A nanobody against a Regulator of ribonuclease activity B domain-containing protein from Alteromonadaceae

Target sequence: MLGIDTFPEDDQTSQILAEMAESGIDLSQEMKIDFIGAFEFKETAEEAIKIVESLVISGRQFETVKLAKPEFGGGVELIASLTLVPTQEVITEIDDAFTTCIENLRGYSDGWGVELEM

Starting nanobody, numbered sequentially rather than by an antibody scheme: QVQLVESGGGSVQPGGSLRLSCVVSGYNIRIIYAGWFRQVPGKGLEWVSGISSRSGTTYYADSVKGRFTISQDNAKNTVYLQMNSLKPEDTAMYYCAARVLDLTKLYPRHYWGKGTQVTVSS

Co-folded model of the target and the binder:
Amino acid sequence: MLGIDTFPEDDQTSQILAEMAESGIDLSQEMKIDFIGAFEFKETAEEAIKIVESLVISGRQFETVKLAKPEFGGGVELIASLTLVPTQEVITEIDDAFTTCIENLRGYSDGWGVELEM
Amino acid sequence: QVQLVESGGGSVQPGGSLRLSCVVSGYNIRIIYAGWFRQVPGKGLEWVSGISSRSGTTYYADSVKGRFTISQDNAKNTVYLQMNSLKPEDTAMYYCAARVLDLTKLYPRHYWGKGTQVTVSS
Repeated sequence: MLGIDTFPEDDQTSQILAEMAESGIDLSQEMKIDFIGAFEFKETAEEAIKIVESLVISGRQFETVKLAKPEFGGGVELIASLTLVPTQEVITEIDDAFTTCIENLRGYSDGWGVELEM
Repeated sequence: QVQLVESGGGSVQPGGSLRLSCVVSGYNIRIIYAGWFRQVPGKGLEWVSGISSRSGTTYYADSVKGRFTISQDNAKNTVYLQMNSLKPEDTAMYYCAARVLDLTKLYPRHYWGKGTQVTVSS
């Protein structure tokens, strides 16, 4: 497992949001945000679904949790999604809780993204 | 699609220098941060150096501080690792890794290159 802690940029969320805003994305509206966990084995990822579904972060729960095949590489991705206005504070809070949950389940948090409706 | 391609590896004698390059290719992308990892066969992956693309802040493992320099050319989506005063213990496969935002999907992801071999021996 790669150590994300050895890539020591604590404000990656603010940098990602800034790049989106500079590219013309309107961050003031609600958007569907995906949080991605990576697992080596499908069985471990399947066990994680219900645990992630039950996670509550400041009154929010994920609206969907599903498994997907990674775009690159092997293993299985777990994608947990919810709709919110993507501020640095909210994204960071959810990402921290998601990461802790995923790591306790022998997964690796692989970041977050915004789903485009189309 | 986003791809990372390393180059610049090779064989050198102790005390020599090499410059690694990592070209990040893709349509409408922004590098968020990038870095280098290395692996000796049979051992775990070791982080070497990283750079925050937007701030330009650089980070180094203790084992390479003062000898290696990471840099970037954002116009070319390229990250470099200048390796000076090379030692036999620097022998490894060097991998570029980056978190890259694809603006057509709004999905910052981690990507890895296939590696470039660095061998330091007499």

All structures and effects described here come from comparing computed models, and none is measured.

1. Taken alone, the Arg109 to His variant may well bind the target less tightly than the starting design. Arg109, in the binder's CDR3, rests against Ile36 and forms a salt bridge with Glu77, both on target strands. With histidine, the complex cannot be modelled reliably. Histidine is shorter and mostly uncharged, so it is probably a poor partner for the glutamate. Arg109 stays.

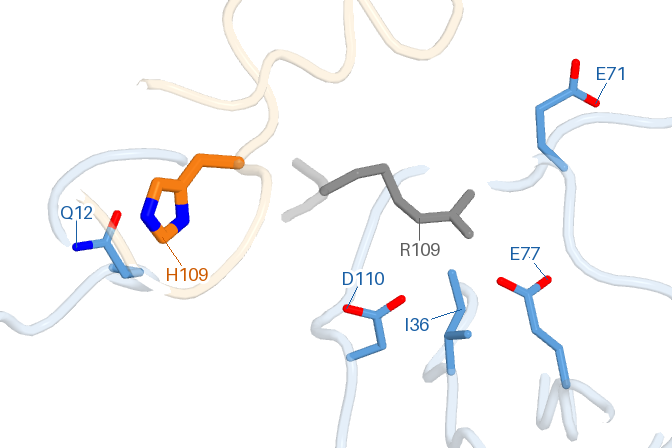
Arg109 to His near target Ile36, Glu77 and Asp110, with the old side chain gray, the new one orange and the target's residues blue. These views use one predicted model apiece and draw its polar contacts as dashes; some don't hold up in repeat predictions, and the text doesn't count them.

2. Changing Arg30 to Asn has the predicted consequence of greatly weakened binding. This CDR1 arginine lies against Glu19 on a target helix and pairs with its charge. The variant has no dependable placement on the target. Asparagine can form hydrogen bonds, but it lacks the length and positive charge that this site seems to call for. Arg30 is retained.

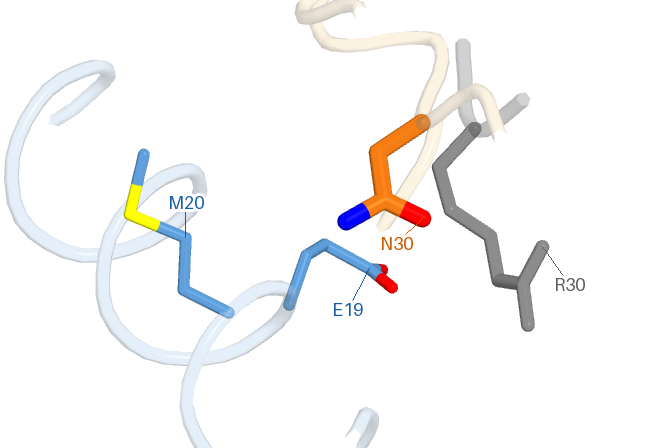
Arg30 to Asn, overlaid on the earlier design's pose, with target Glu19 and Met20.

3. In the variant combining Tyr33 to Leu and Tyr107 to Phe, the association is predicted to be far weaker than in the starting design. Tyr33 in CDR1 touches the target's Phe7 and Gln12. Tyr107 in CDR3 lies across target Asp34, Ile36, Gly113 and Val114, and hydrogen-bonds to the aspartate. The variant gives up a ring at one site and a hydroxyl at the other, and its binding geometry is uncertain. Either loss could be responsible, and both tyrosines stay.

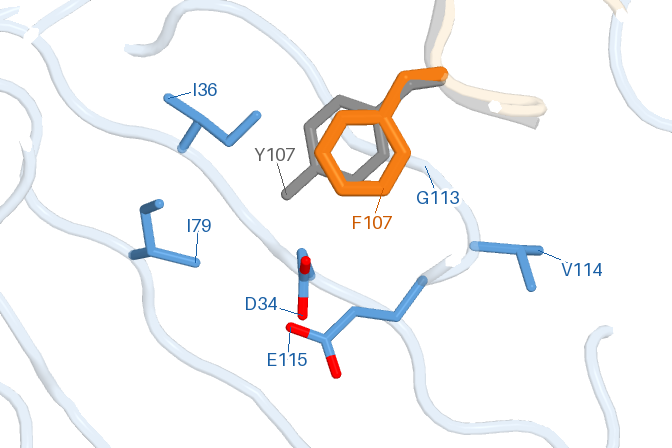
Tyr107 to Phe, with target Asp34, Ile36, Gly113 and Val114.

4. Following Ser52 to Met, predicted binding is enhanced. In CDR2, serine makes a hydrogen bond to the target's Gln15, whereas methionine reaches Phe7, Asp11 and Gln12. The long, flexible side chain appears to cover enough surface to outweigh the lost bond, even though binder Phe37 also leaves target Phe7 and binder Tyr59 leaves target Pro8. Met52 is carried forward in what is now the best design so far.

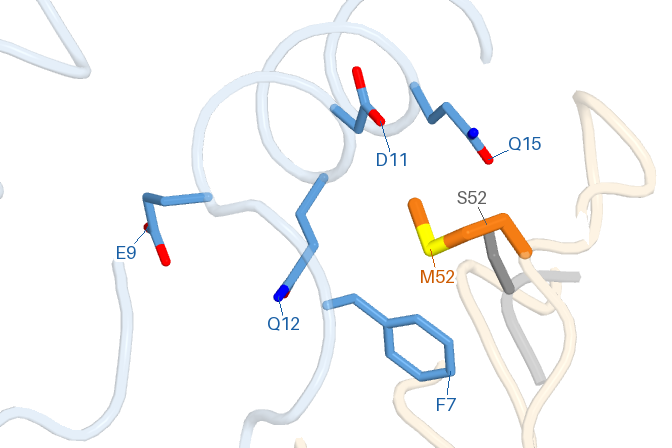
Ser52 to Met, with target Phe7, Asp11, Gln12 and Gln15.

5. Binding after Arg54 to Asn is expected to be reduced relative to the best design so far. This CDR2 arginine runs along the target's helical Gln15 and Ala18 and forms salt bridges with Glu19 and Glu22. Asparagine keeps only the Gln15 contact, and binder Leu101 also loses touch with target Met20. New contacts appear, including hydrogen bonds from binder Ile31 to target Gln15 and from binder Arg99 to the target's Trp112 backbone, but they apparently cannot replace the charge pairing. Arg54 stays.

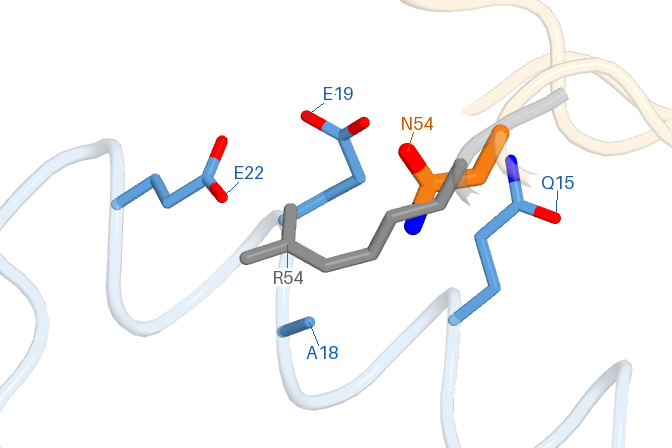
Arg54 to Asn, with target Gln15, Ala18, Glu19 and Glu22.

6. Taken together, Tyr33 to Arg and Pro108 to Leu may well make the nanobody bind far less tightly than the best design so far. Before the change, Tyr33 meets target Phe7 and Gln12, and Pro108 in CDR3 meets target Ile16. Afterwards, no reliable complex emerges. A charge may be unwelcome beside the phenylalanine, or removing proline may loosen the loop, and this variant alone cannot distinguish the two. Neither substitution is kept.

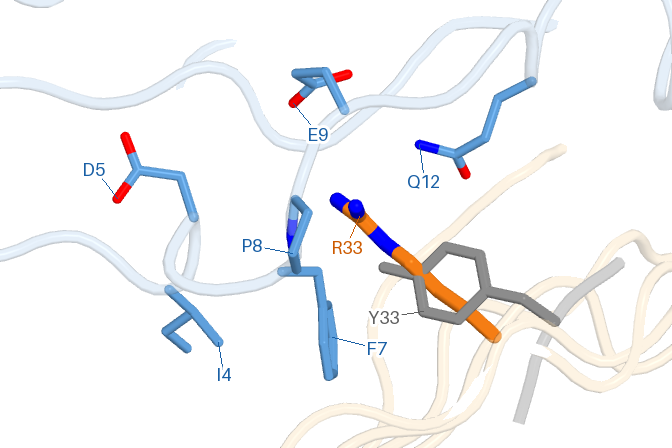
Tyr33 to Arg, with target Phe7, Pro8, Glu9 and Gln12.

7. The modelled consequence of Ile32 to Leu is much weaker binding. Ile32 in CDR1 makes a nonpolar contact with Ile16 on the target helix, while the leucine variant cannot be positioned with confidence. The two side chains have the same size and differ in where they branch, which suggests that shape matters here as well as hydrophobicity. Ile32 remains.

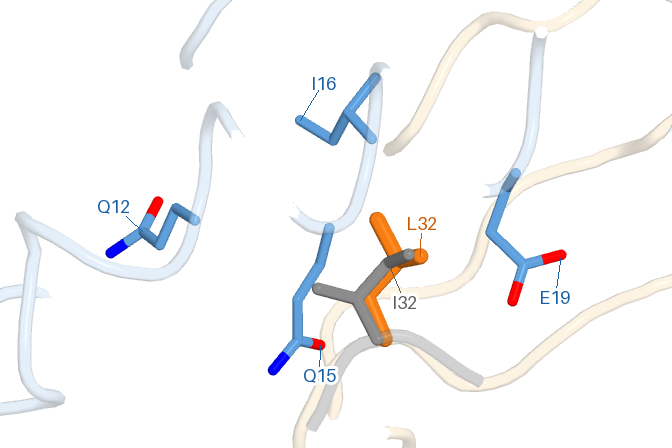
Ile32 to Leu, with target Gln12, Gln15, Ile16 and Glu19.

8. In the Ile32 to Val variant, the computed interaction is weaker than in the best design so far. Valine still touches target Ile16, although binder Tyr111 loses contact with target Phe72. Valine shares isoleucine's branch next to the backbone, which may explain why it fares less badly than leucine, but it is a carbon smaller and probably fills the space less well. Isoleucine is kept.

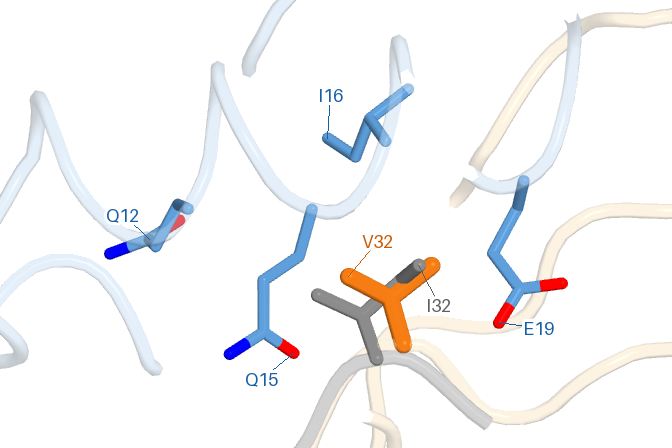
Ile32 to Val, with target Gln12, Gln15, Ile16 and Glu19.

9. Following Gly50 to Asp and Leu103 to Val, predicted binding is sharply reduced. Gly50 in CDR2 only grazes the target's Phe7, and Leu103 in CDR3 leans on its Ser23. The model gives no trustworthy arrangement for the variant. Aspartate adds bulk and negative charge near an aromatic ring on an acidic target, and valine shortens the reach toward the serine. Either could be costly, and both are discarded.

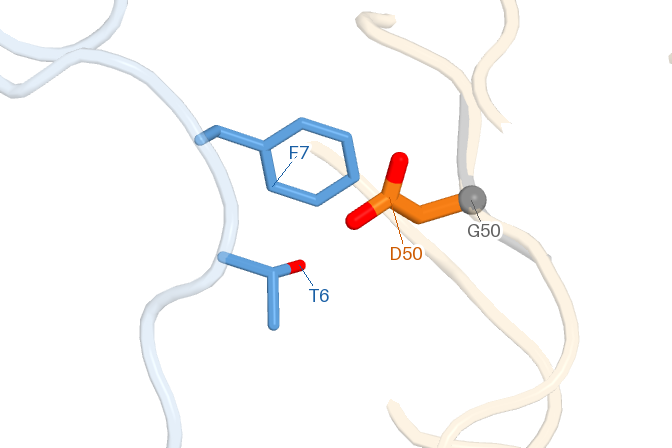
Gly50 to Asp, overlaid on the earlier design's pose, with target Thr6 and Phe7.

10. Binding after Tyr111 to His is about unchanged in the prediction. At the end of CDR3, the tyrosine touches Phe72 in a target loop, whereas histidine finds no lasting partner. This aromatic contact therefore seems to contribute little. With no gain from the substitution, the best design so far keeps Tyr111.

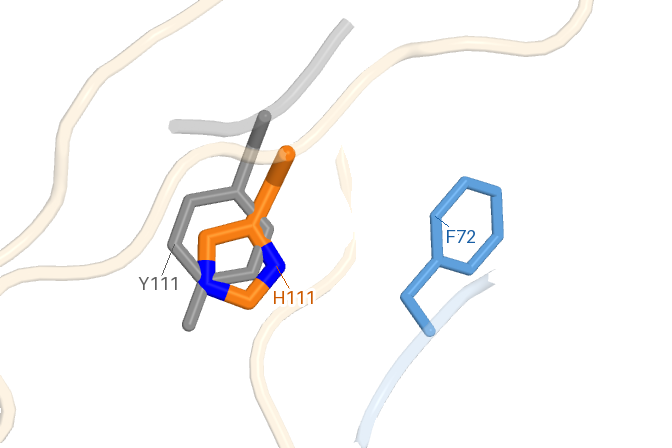
Tyr111 to His, with target Phe72.

11. The variant with Ile32 to Leu and Arg109 to Leu may well bind far less tightly than the best design so far. The original residues supply the contact with target Ile16 and the salt bridge with target Glu77, respectively, and the variant's position on the target is unresolved. Leucine cannot form a salt bridge, but Ile32 to Leu causes a large predicted loss by itself, so little can be learned about position 109. Neither is adopted.

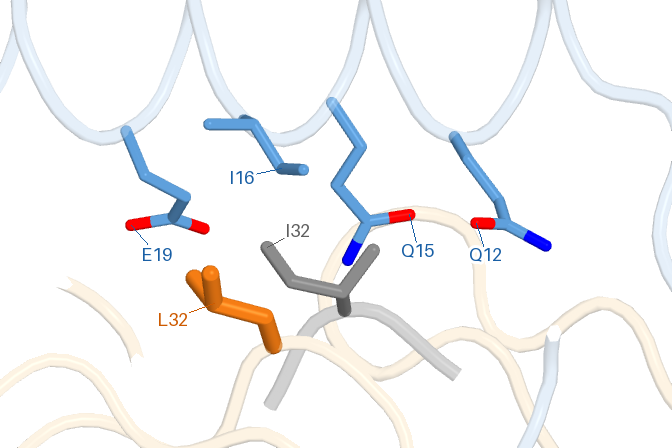
Ile32 to Leu, with target Gln12, Gln15, Ile16 and Glu19.

12. Combining Leu103 to Tyr with Tyr111 to Leu has the expected consequence of greatly weakened binding. Leu103 ordinarily contacts target Ser23 and Tyr111 contacts target Phe72, but this variant yields no convincing complex. Since histidine is tolerated at 111, crowding by the larger ring at 103 is a plausible cause, though the two substitutions are not tested separately. Both original residues stay.

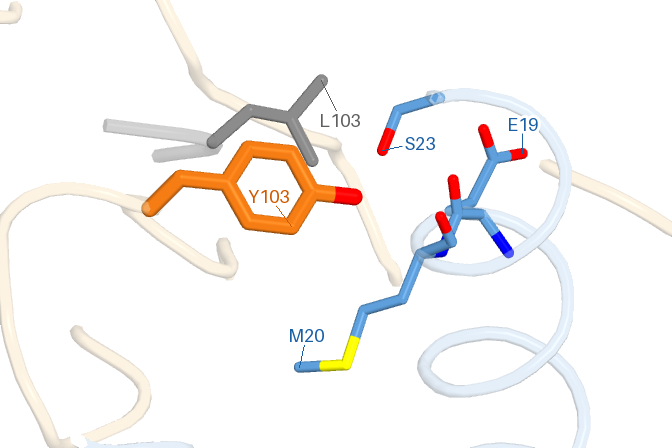
Leu103 to Tyr, overlaid on the earlier design's pose, with target Glu19, Met20 and Ser23.

13. In the variant with Tyr33 to Ala and Pro108 to Leu, the predicted interaction is stronger than in the best design so far. Ala33 still touches target Phe7 but no longer Gln12, which binder Ile32 and Arg99 now lie against. Binder Tyr59 regains target Pro8, and binder Tyr111 leaves target Phe72. Leu108 keeps the contact with target Ile16 and adds a backbone-to-backbone hydrogen bond with target Trp112, plausibly because leucine has the amide hydrogen that proline lacks. The gain cannot be assigned to either substitution alone. However, variant 6 differs only in having arginine at 33, so alanine is clearly preferred to arginine there. Ala33 and Leu108 are both carried forward.

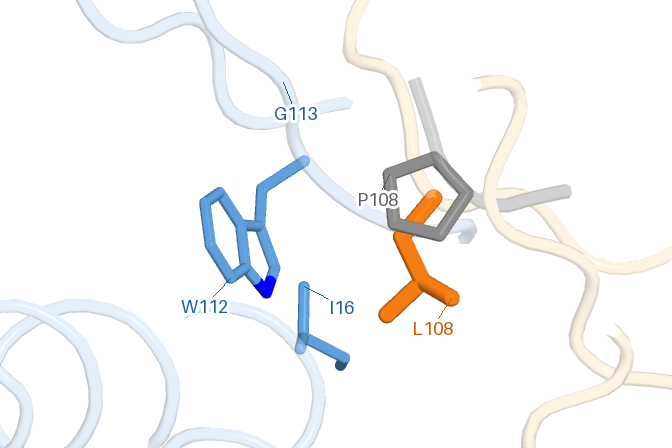
Pro108 to Leu, with target Ile16, Trp112 and Gly113.

14. Following Ala33 to Tyr and Met52 to Arg, modelled binding is greatly reduced. In the best design so far, Ala33 touches target Phe7 and Met52 lies against target Pro8, Asp10 and Gln12. The variant has no well-defined docking position. Tyr33 is accommodated in earlier designs, so arginine may be the poorer fit despite the nearby aspartate, but the two large side chains could also crowd each other. Ala33 and Met52 stay.

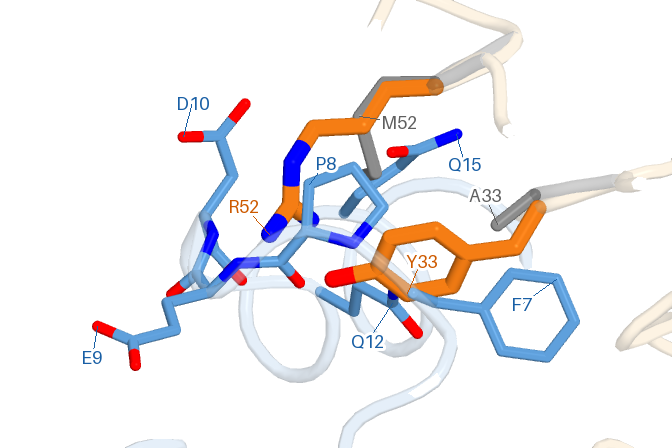
Met52 to Arg and Ala33 to Tyr, overlaid on the earlier design's pose, with target Phe7, Pro8, Asp10 and Gln12.

15. Binding after Ala97 to Val is predicted to be much the same. Neither side chain, at the base of CDR3, makes a persistent contact with the target. Elsewhere, binder His110 gains backbone-mediated hydrogen bonds with target Asp110 and touches target Tyr108. Binder Arg109 loses its bond to the Asp110 backbone, while binder Arg54 and Leu106 part from target Glu22 and Met20, respectively. These shifts seem to cancel, and Ala97 is retained.

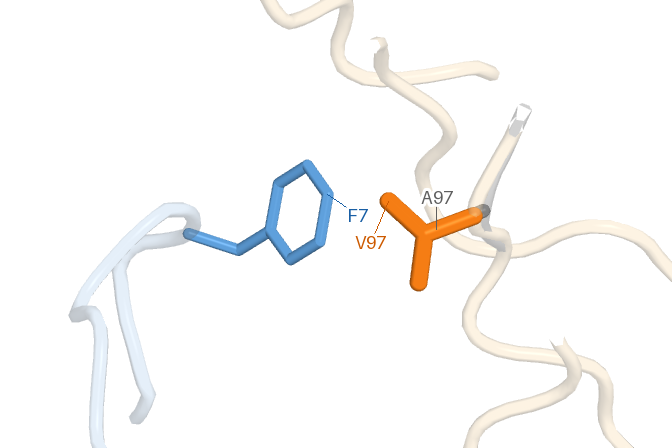
Ala97 to Val, with target Phe7.

16. Taken alone, the Thr57 to Lys variant may well bind about as tightly as the best design so far. Thr57 in CDR2 just brushes the target's Asp10. Lysine forms no steady contact, and binder Leu106 loses its contact with target Met20. A positive charge near an acidic residue apparently brings no benefit unless the two actually pair. Thr57 stays.

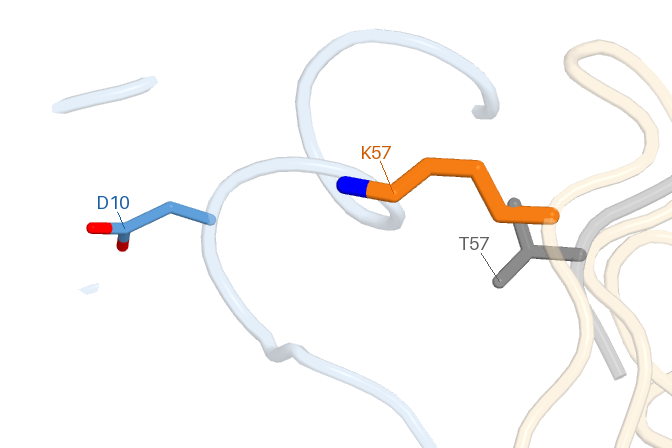
Thr57 to Lys, with target Asp10.

17. The computed consequence of Tyr107 to Leu is severely weakened binding. The tyrosine lies on the target's strands at Asp34, Ile36 and Gly113 and hydrogen-bonds to Asp34. With leucine, the model cannot settle on a binding mode. A flat ring tipped with a hydroxyl probably suits this mixed polar and nonpolar surface, and leucine offers neither feature. This agrees with variant 3, although it does not show which feature matters more. Tyr107 is kept.

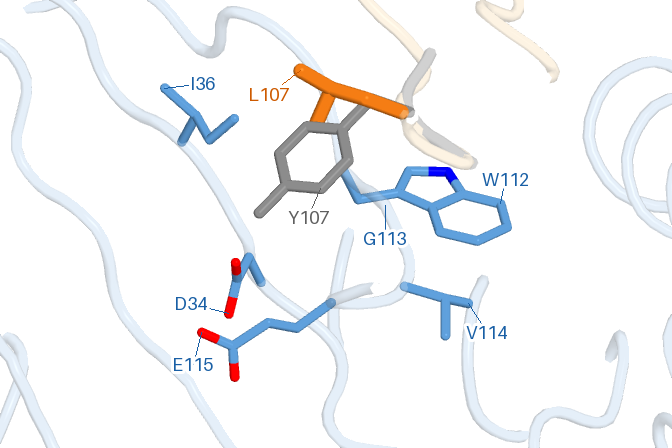
Tyr107 to Leu, with target Asp34, Ile36, Trp112 and Gly113.

18. In the Leu108 to Asn variant, the association is predicted to be far stronger than in the best design so far. Asparagine preserves the contact with target Ile16 and the backbone-to-backbone bond with target Trp112. It also nestles against Trp112, and its side chain hydrogen-bonds to that residue's backbone. A small amide thus seems to satisfy a polar group on the strand that leucine's side chain cannot. Among the accompanying shifts, binder Ala33 reaches target Gln12, binder Arg54 gains a backbone hydrogen bond to target Gln15, and binder Arg99 moves its packing from target Gln12 to Ile16. Binder Leu101 and His110 lose packing against target Glu19 and Asp110, respectively. Asn108 is adopted.

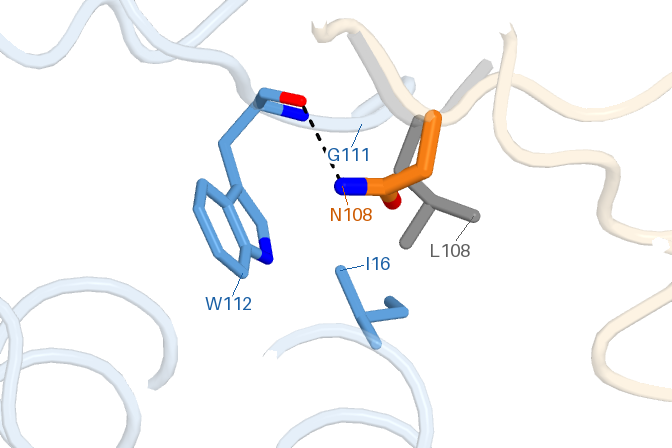
Leu108 to Asn, with target Ile16, Gly111 and Trp112.

Variant 18 is the best design overall. It differs from the start by Tyr33 to Ala, Ser52 to Met and Pro108 to Asn, and is predicted to bind far better, with a confidently modelled interface.

Final sequence: QVQLVESGGGSVQPGGSLRLSCVVSGYNIRIIAAGWFRQVPGKGLEWVSGIMSRSGTTYYADSVKGRFTISQDNAKNTVYLQMNSLKPEDTAMYYCAARVLDLTKLYNRHYWGKGTQVTVSS

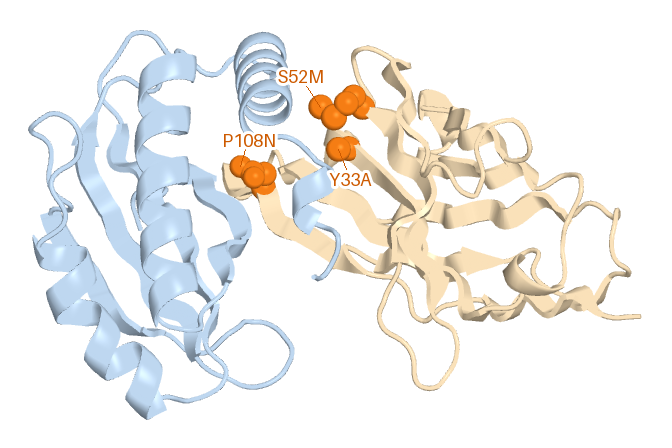
The final complex, with the target pale blue, the binder pale orange and the side chains that differ from the start shown as orange spheres.

The predictions favor a binder that engages both the target's helical face and its neighboring strands. On the helix, they favor long, positive side chains at binder positions 30 and 54, opposite target Glu19 and Glu22. They also favor isoleucine at 32 against target Ile16, methionine at 52 beside target Asp11 and Gln12, and, in combination with the change at 108, a small alanine at 33 by target Phe7.

Along the strands, the preferred CDR3 has Tyr107 at target Asp34 and Ile36, Arg109 paired with target Glu77 and Asp110, and Asn108 bonded to target Trp112 through both backbone and side chain. Binder Leu106 adds nonpolar packing and a backbone bond with target Val114, though it is never varied.

The models argue against replacing the paired arginines with shorter, neutral residues, altering the shape of Ile32, putting leucine at 107 or putting arginine at 33. Aspartate at 50, arginine at 52 and valine or tyrosine at 103 are also suspect, but appear only alongside other substitutions. The single changes tried at 57, 97 and 111 make little predicted difference, which suggests that this target rewards close fit and well-placed polar partners more than added charge or bulk at the margins.